# Refining a minibinder against the arsenic resistance regulator ArsR1

The binder covered a mostly helical surface of ArsR1, a transcriptional regulator from Thermaceae. Stretches near both ends of the target chain contributed to this patch, which was rich in leucines and edged with charged side chains. The starting design was a 94-residue minibinder that laid its first two helices across it.

Target sequence: MNEALAVLRLKALADPARLRLVKILAELPDEHTVCDPRCGDVYGVCFCHLEESLGLSAPTVSHHLKVLREAGLIEVVRVGKWSYYRLNPAGLEGLLSTLGELRSTHRATALRKAR

Starting binder sequence: SLMRVLAAALVFILRVAVAIDDAEERMVYFEMADYILEILANSPSEALRPYLEEAARIAERGMERFSDSERPFHRFQRLKGKARRVLRLIEEQQ

The two are predicted to dock like this:
């Protein structure tokens, strides 16, 4: 079950545009990251900046964001008519945790058998 | 870095794939390895070289282990080819 989710997430990252989107959102560029002015909570990066950064059409960028969102790697925050995008910390951390578990003692028996 | 972590995971995933007897379980590891190699191909760097060289060696061991089993043999062959493709991309950056 965790492996199936890891495959989905790795597939979502296995595209240069989507990998670049994730890198932009991980950096949270100050000029383009919008926060709630009352509490400072991060809303995210607006669609227009992501479109400019990739140099791709709006439908293409929207498709890539949908793939990342369906993999649980990003989330959207809607404030009025505007949409903001940010990483889902649980998504990437969950992927890295699953990959780390593959190195654990649970799989060590399989490696000994292969020797 | 994320790329180094993925490269280390690739090596381990391939070692497990060589060892697994169950075809359905092994297929999950083939899929993970395949996607990791695509990610690394999109961000190649010299730091990845030793992992990719080891991955190619392990894939070759998988081909040897499954020399009588058409599907896993060709899966390991494809993964070896993908690892070598990333090595070529790294060399082209030099």
């Amino acid at each position: 079950m965790n492996e199936a989710l890891a495959v989905l997430r790795l597939k979502a990252l296995a595209d240069p545009a989507r990998l670049r989107l994730v890198k932009i959102l991980a950096e949270l560029p100050d000029e383009h990251t919008v926060c709630d002015p009352r509490c400072g909570d991060v809303y995210g990066v607006c669609f227009c900046h992501l479109e400019e950064s990739l140099g791709l059409s709006a439908p293409t960028v929207s498709h890539h964001l949908k793939v990342l969102r369906e993999a649980g790697l990003i989330e959207v925050v809607r404030v009025g008519k505007w949409s903001y995008y940010r990483l889902n910390p649980a998504g990437l951390e969950g992927l890295l945790s699953t990959l780390g578990e593959l190195r654990s003692t649970h799989r060590a028996t399989a490696l000994r058998k292969a020797r | 870095s994320l790329m180094r972590v993925l490269a280390a995971a690739l090596v381990f995933i391939l070692r497990v794939a060589v060892a697994i007897d169950d075809a359905e379980e092994r297929m999950v590891y083939f899929e993970m390895a395949d996607y990791i190699l695509e990610i690394l191909a999109n961000s190649p760097s010299e730091a990845l070289r030793p992992y990719l060289e080891e991955a190619a060696r392990i894939a070759e061991r998988g081909m040897e282990r499954f020399s009588d089993s058409e599907r896993p043999f060709h899966r390991f062959q494809r993964l070896k080819g993908k690892a070598r493709r990333v090595l070529r991309l790294i060399e082209e950056q030099q």

Binder helix 1 lay against the target's Leu19, Leu99, Leu102, Arg103 and Arg107. Helix 2 ran along the target from Glu3 to Leu19 and also reached Leu102 and Arg107. All structures and effects described here came from computation, and none was measured experimentally. Each step made one or more substitutions in the running best and was compared with it.

## Step 1: E25R and Y35N

Together, E25R and Y35N were predicted to impair binding. In helix 2, Glu25 had grazed the target's Arg107, while Tyr35 had covered its Val7, Leu10 and Lys11. The variant could not be placed reliably, so its contacts were unknown. Losing the aromatic ring or bringing two arginines together could each have hurt.

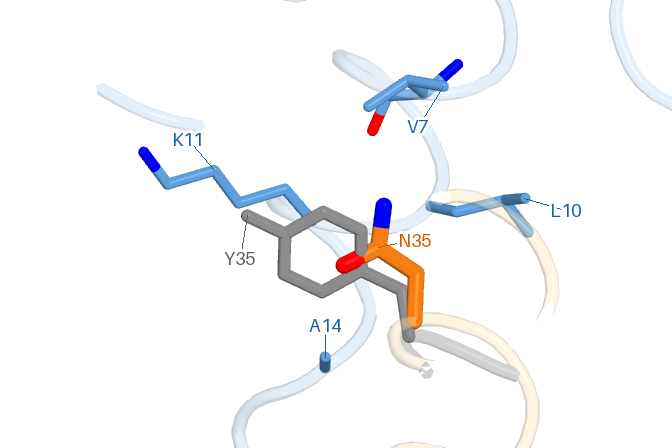
Y35N overlaid on the earlier pose, with the old side chain in gray, the new one in orange, and target residues Val7, Leu10, Lys11 and Ala14 in blue. Here and below, any dashes link polar atoms that lie close in one sampled model; the description keeps to bonds found in a majority of the models.

## Step 2: Y29L, Y35L and I36E

The helix 2 substitutions Y29L, Y35L and I36E were computed to be unfavorable, and no dependable binding arrangement emerged. Tyr29 had rested on the target's Leu102 and hydrogen-bonded to Arg107, which a leucine side chain cannot do. Tyr35 and Ile36 had both covered target Leu10, a poor neighbor for a charged glutamate. Any of these changes might have been responsible.

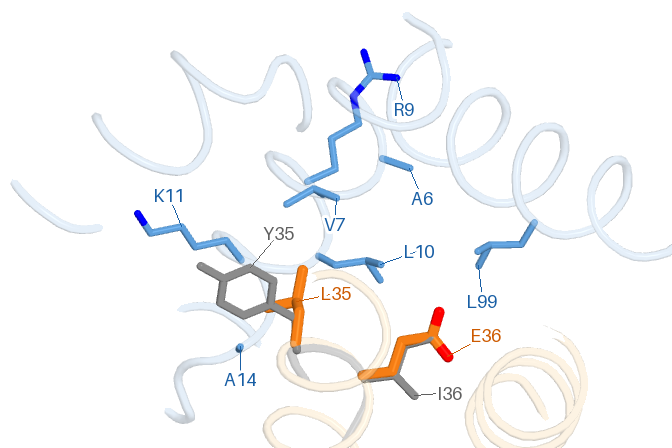
Y35L and I36E overlaid on the earlier pose, near target Val7, Leu10, Lys11 and Leu99.

## Step 3: V16T and Y35N

Pairing V16T with Y35N was predicted to impair binding and left the binder's placement uncertain. Val16, in helix 1, had leaned on the target's Arg107, and threonine is similar in size but more polar. Every variant lacking Tyr35 had now fared worse, suggesting that its broad ring mattered, although it was never replaced alone.

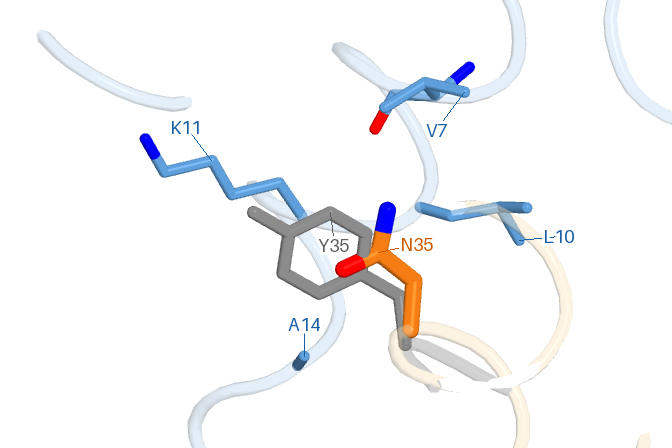
Y35N overlaid on the earlier pose, beside target Val7, Leu10, Lys11 and Ala14.

## Step 4: M32L

On its own, M32L was computed to be unfavorable. From helix 2, Met32 had bridged the target's Leu10 and Leu102, and with leucine the complex could not be modelled convincingly. Both side chains are hydrophobic, so methionine's reach and flexibility probably made the difference.

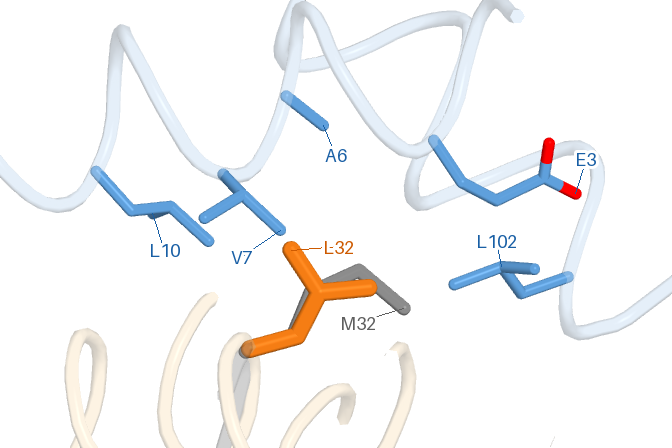
M32L overlaid on the earlier pose, among target Val7, Leu10 and Leu102.

## Step 5: L6A and D21A

L6A with D21A was predicted to impair binding, again without a trustworthy placement. Leu6, in helix 1, had only brushed the target's Leu10 and Leu99, and the loop residue Asp21 had no lasting target contact. Such sparse contacts did not explain the result, and the starting design remained the running best.

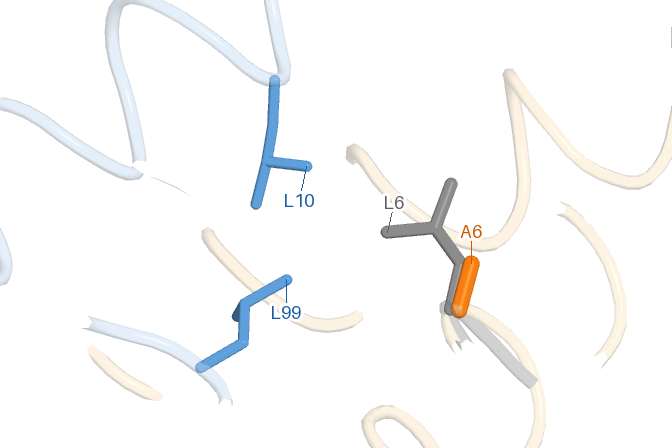
L6A overlaid on the earlier pose, next to target Leu10 and Leu99.

## Step 6: M3E and S43A

M3E and S43A were predicted to improve binding, and both were carried forward. In helix 1, Met3 had lain against the target's Leu19, whereas the new glutamate formed a salt bridge with Lys23. Loop position 43 skimmed those same target residues before and after. Elsewhere, binder Val16 and Tyr29 gained contact with target His106, while Ile13 left Leu102. The charge pair was a plausible cause, though it was not tested separately.

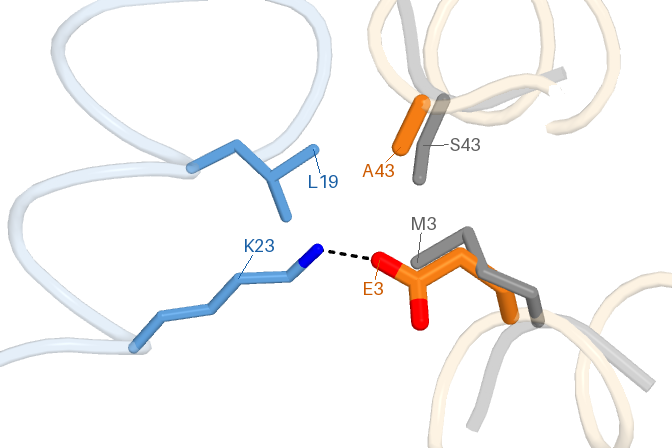
M3E and S43A beside target Leu19 and Lys23.

## Step 7: M32Y, E38K and I39L

The combination of M32Y, E38K and I39L was computed to be strongly unfavorable and yielded no credible complex. All lay in helix 2, where Met32 had reached the target's Leu10 and Leu102, Glu38 its Ala14, and Ile39 its Leu10, Leu13, Ala14 and Leu19. A rigid ring at position 32, a reversed charge at 38 or different branching at 39 could each have spoiled the fit.

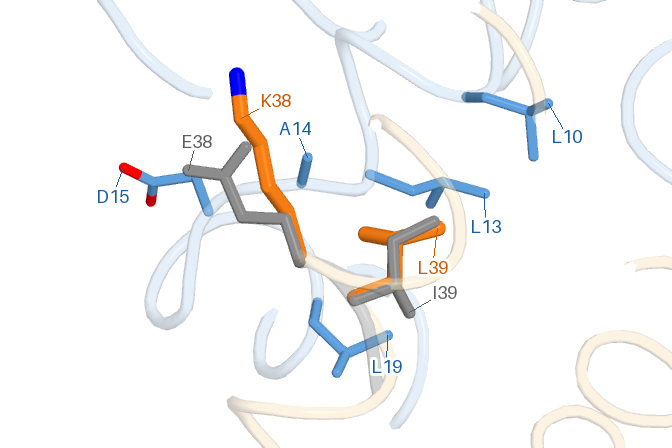
I39L and E38K overlaid on the earlier pose, facing target Leu10, Leu13, Ala14 and Leu19.

## Step 8: V5Q and V16N

In helix 1, V5Q and V16N were computed to be favorable and joined the running best. The longer Gln5 settled against the target's Leu96, which valine had scarcely reached. Asn16 gave up valine's contact with His106 and lightly touched Leu102, Arg107 and Ala108. Binder Ile13 regained target Leu102 and Tyr35 added Ala14, while Phe12 lost His106 and Arg107, and Tyr29 lost its hydrogen bond to His106. The benefit may have come from this wider resettling.

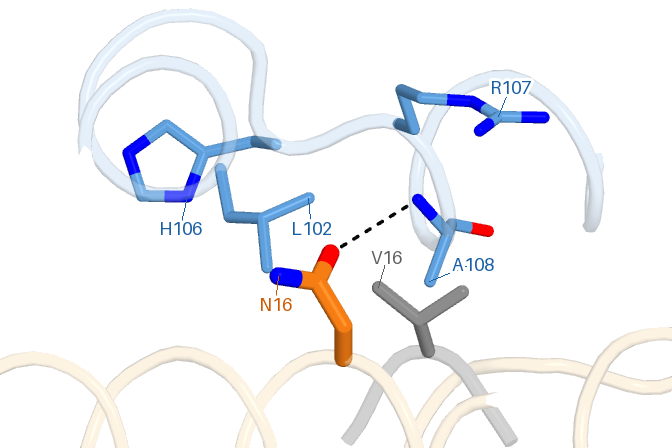
V16N near target Leu102, His106, Arg107 and Ala108.

## Step 9: E25D, V28L and I39M

Binding was predicted to be impaired by E25D, V28L and I39M in helix 2. Glu25 had by then formed a salt bridge with the target's Arg107, which the shorter aspartate lost. Met39 held on to target Leu13 but released Leu10, Ala14 and Leu19. These losses apparently outweighed gains that included Leu28 meeting target Glu3 and Asn16 hydrogen-bonding to the backbone of Leu102.

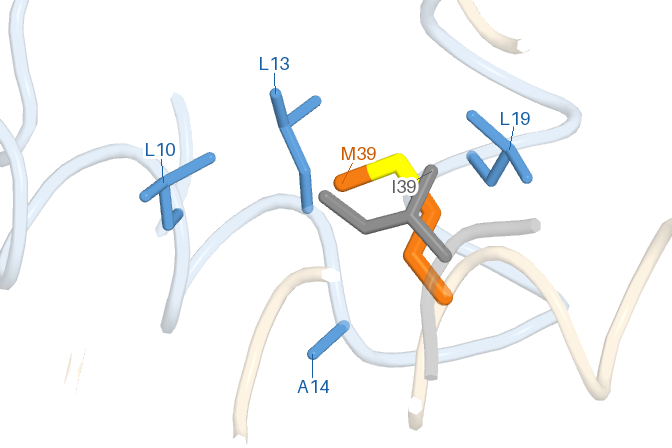
I39M with target Leu10, Leu13, Ala14 and Leu19.

## Step 10: K82A

K82A was predicted to improve binding and was kept. Position 82 lay in helix 4, and neither lysine nor alanine made a persistent contact with the target, so the interface offered no explanation. Alanine's preference for helices, or the removal of a positive charge, may have helped indirectly.

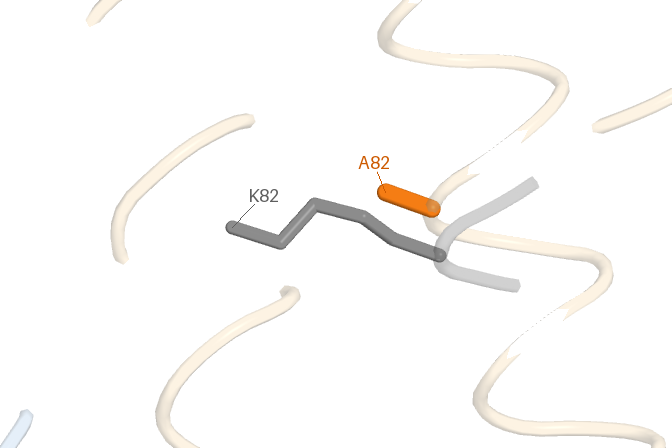
K82A, with no target residue close enough to be drawn.

## Step 11: I36F

The single substitution I36F was computed to be highly unfavorable. Ile36 had sat against the target's Leu10 from helix 2, and the phenylalanine variant could not be positioned with confidence. Because the side chain stayed hydrophobic, the likeliest reading was that a ring was too bulky for this space.

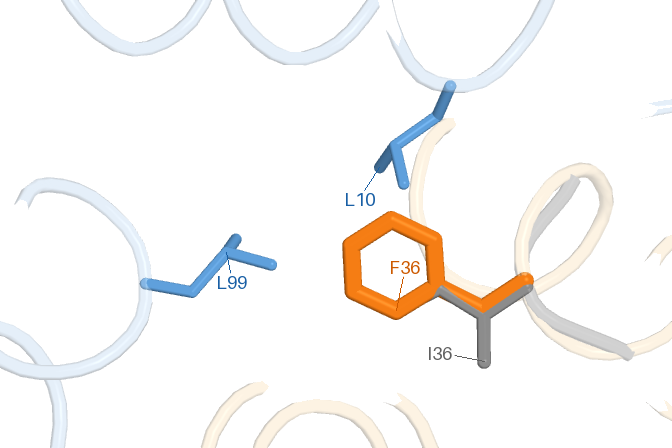
I36F overlaid on the earlier pose, near target Leu10 and Leu99.

## Step 12: N42A

N42A was predicted to impair binding. At the end of helix 2, Asn42 had rested on the target's Pro16, but alanine merely grazed Leu19. The distant salt bridge between binder Glu25 and target Arg107 also disappeared, suggesting that asparagine had helped to seat the whole helix.

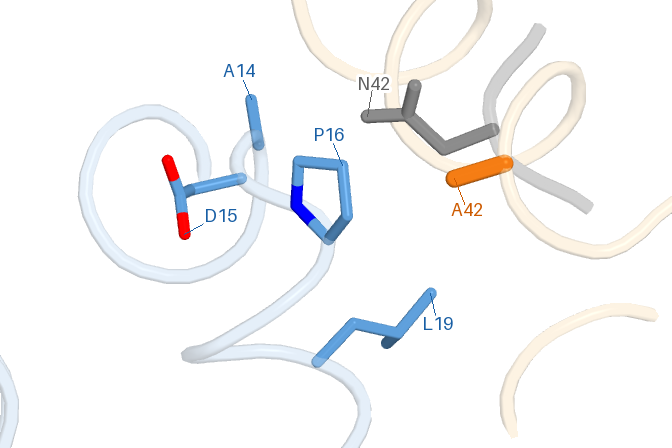
N42A beside target Ala14, Asp15, Pro16 and Leu19.

## Step 13: A9Y and F12D

The helix 1 pair A9Y and F12D was computed to be unfavorable. Tyr9 extended alanine's contact with target Leu99 to Leu96, Gly100 and Arg103. Asp12 formed a salt bridge with Arg103 but abandoned phenylalanine's contact with Leu102. Binder Gln5 and Ile13 also lost Leu96 and Leu102, respectively, although Met32 gained Leu102. The new contacts seemingly could not repay the disturbed hydrophobic packing.

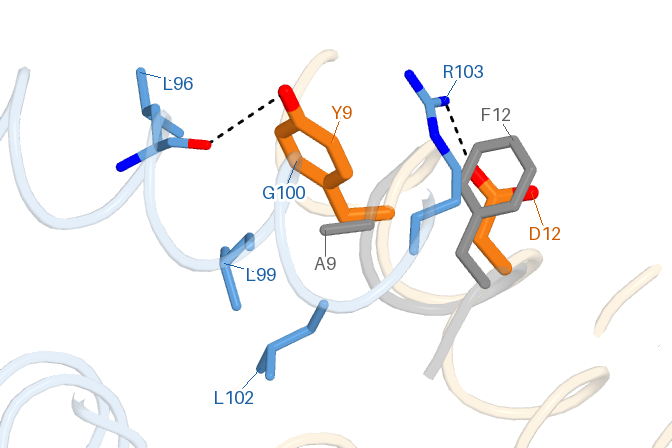
A9Y and F12D against target Leu96, Leu99, Leu102 and Arg103.

## Step 14: Y29W and E31Y

Introducing Y29W and E31Y into helix 2 was predicted to impair binding. Trp29 still lay on the target's Leu102, and Tyr31 on its Val7. However, binder Phe12 lost Leu102 and Glu25 lost its salt bridge to Arg107, so the larger rings may have displaced other contacts without finding new partners.

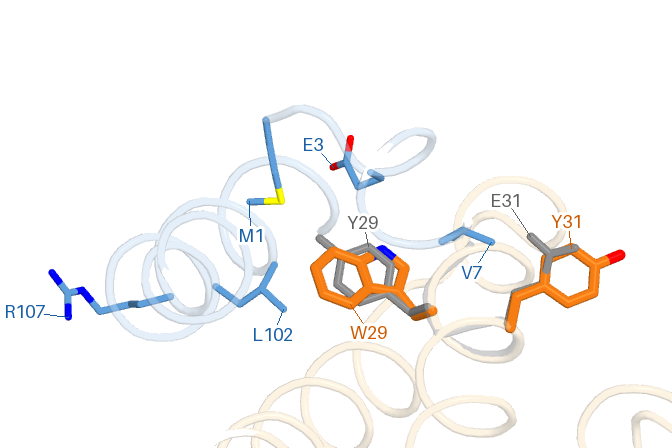
Y29W and E31Y near target Val7, Leu102 and Arg107.

## Step 15: V28D and A43E

V28D with A43E left predicted binding essentially unchanged, and neither was retained. In helix 2, Val28 had brushed the target's Glu3 and Val7, whereas Asp28 pressed against that glutamate. Like the alanine before it, Glu43 only skimmed target Leu19 and Lys23. Binder Met32 gained target Glu3 and Val7, perhaps offsetting the cost of neighboring negative charges.

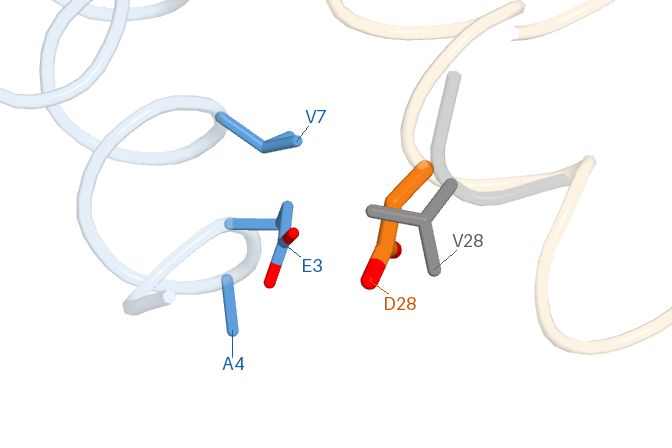
V28D beside target Glu3, Ala4 and Val7.

## Step 16: I20T, I36V and E91D

I20T, I36V and E91D were computed to be favorable and were all adopted. Neither loop position 20 nor position 91 in helix 4 engaged the target steadily, before or after. The smaller Val36 preserved the contact with target Leu10, and Met32 added target Glu3 and Val7, although binder Glu25 came near the like-charged target Glu3. Reduced bulk at position 36 may have eased packing, consistent with the phenylalanine result, but its share was not isolated.

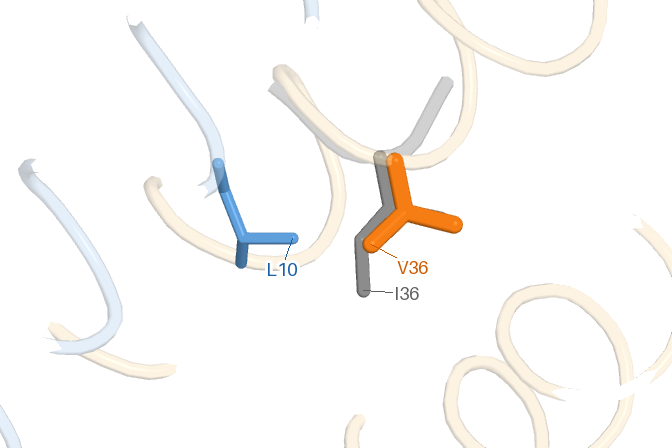
I36V against target Leu10.

## The resulting design

The overall best carried M3E, V5Q, V16N, I20T, I36V, S43A, K82A and E91D. It was predicted to bind far better than the starting design, with a confidently modelled interface.

Final binder sequence: SLERQLAAALVFILRNAVATDDAEERMVYFEMADYVLEILANAPSEALRPYLEEAARIAERGMERFSDSERPFHRFQRLKGAARRVLRLIDEQQ

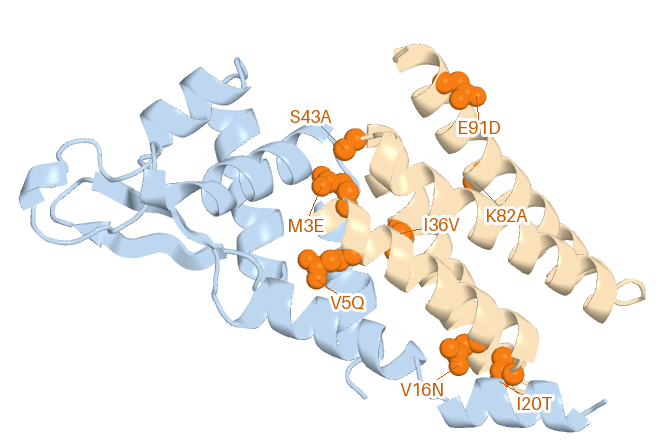
The whole final complex, with the target in pale blue, the binder in pale orange, and side chains that differ from the start as orange spheres.

## What this target wants from a binder

The predictions favored closely fitted hydrophobic cover for the target's Val7, Leu10, Leu13, Ala14 and Leu19. Helix 2 supplied it through a flexible methionine at position 32, an aromatic tyrosine at 35, a compact branched side chain at 36 and isoleucine at 39, with Asn42 resting on target Pro16. On the other side of the patch, small Ala9 met target Leu99, while Phe12, Ile13 and Tyr29 enclosed Leu102.

Polar side chains were accommodated at the margins. The binder's Glu3 paired with target Lys23, Gln5 lay along Leu96, and Asn16 hydrogen-bonded to the backbone of Leu102, though each arrived alongside another substitution.

The predictions argued most directly against leucine at binder position 32, phenylalanine at 36 and alanine at 42. Less certainly, since the changes came in groups, they discouraged replacing Tyr35 or Ile39, adding larger rings at 9, 29 or 31, and trading packing on the target's leucines for a charge.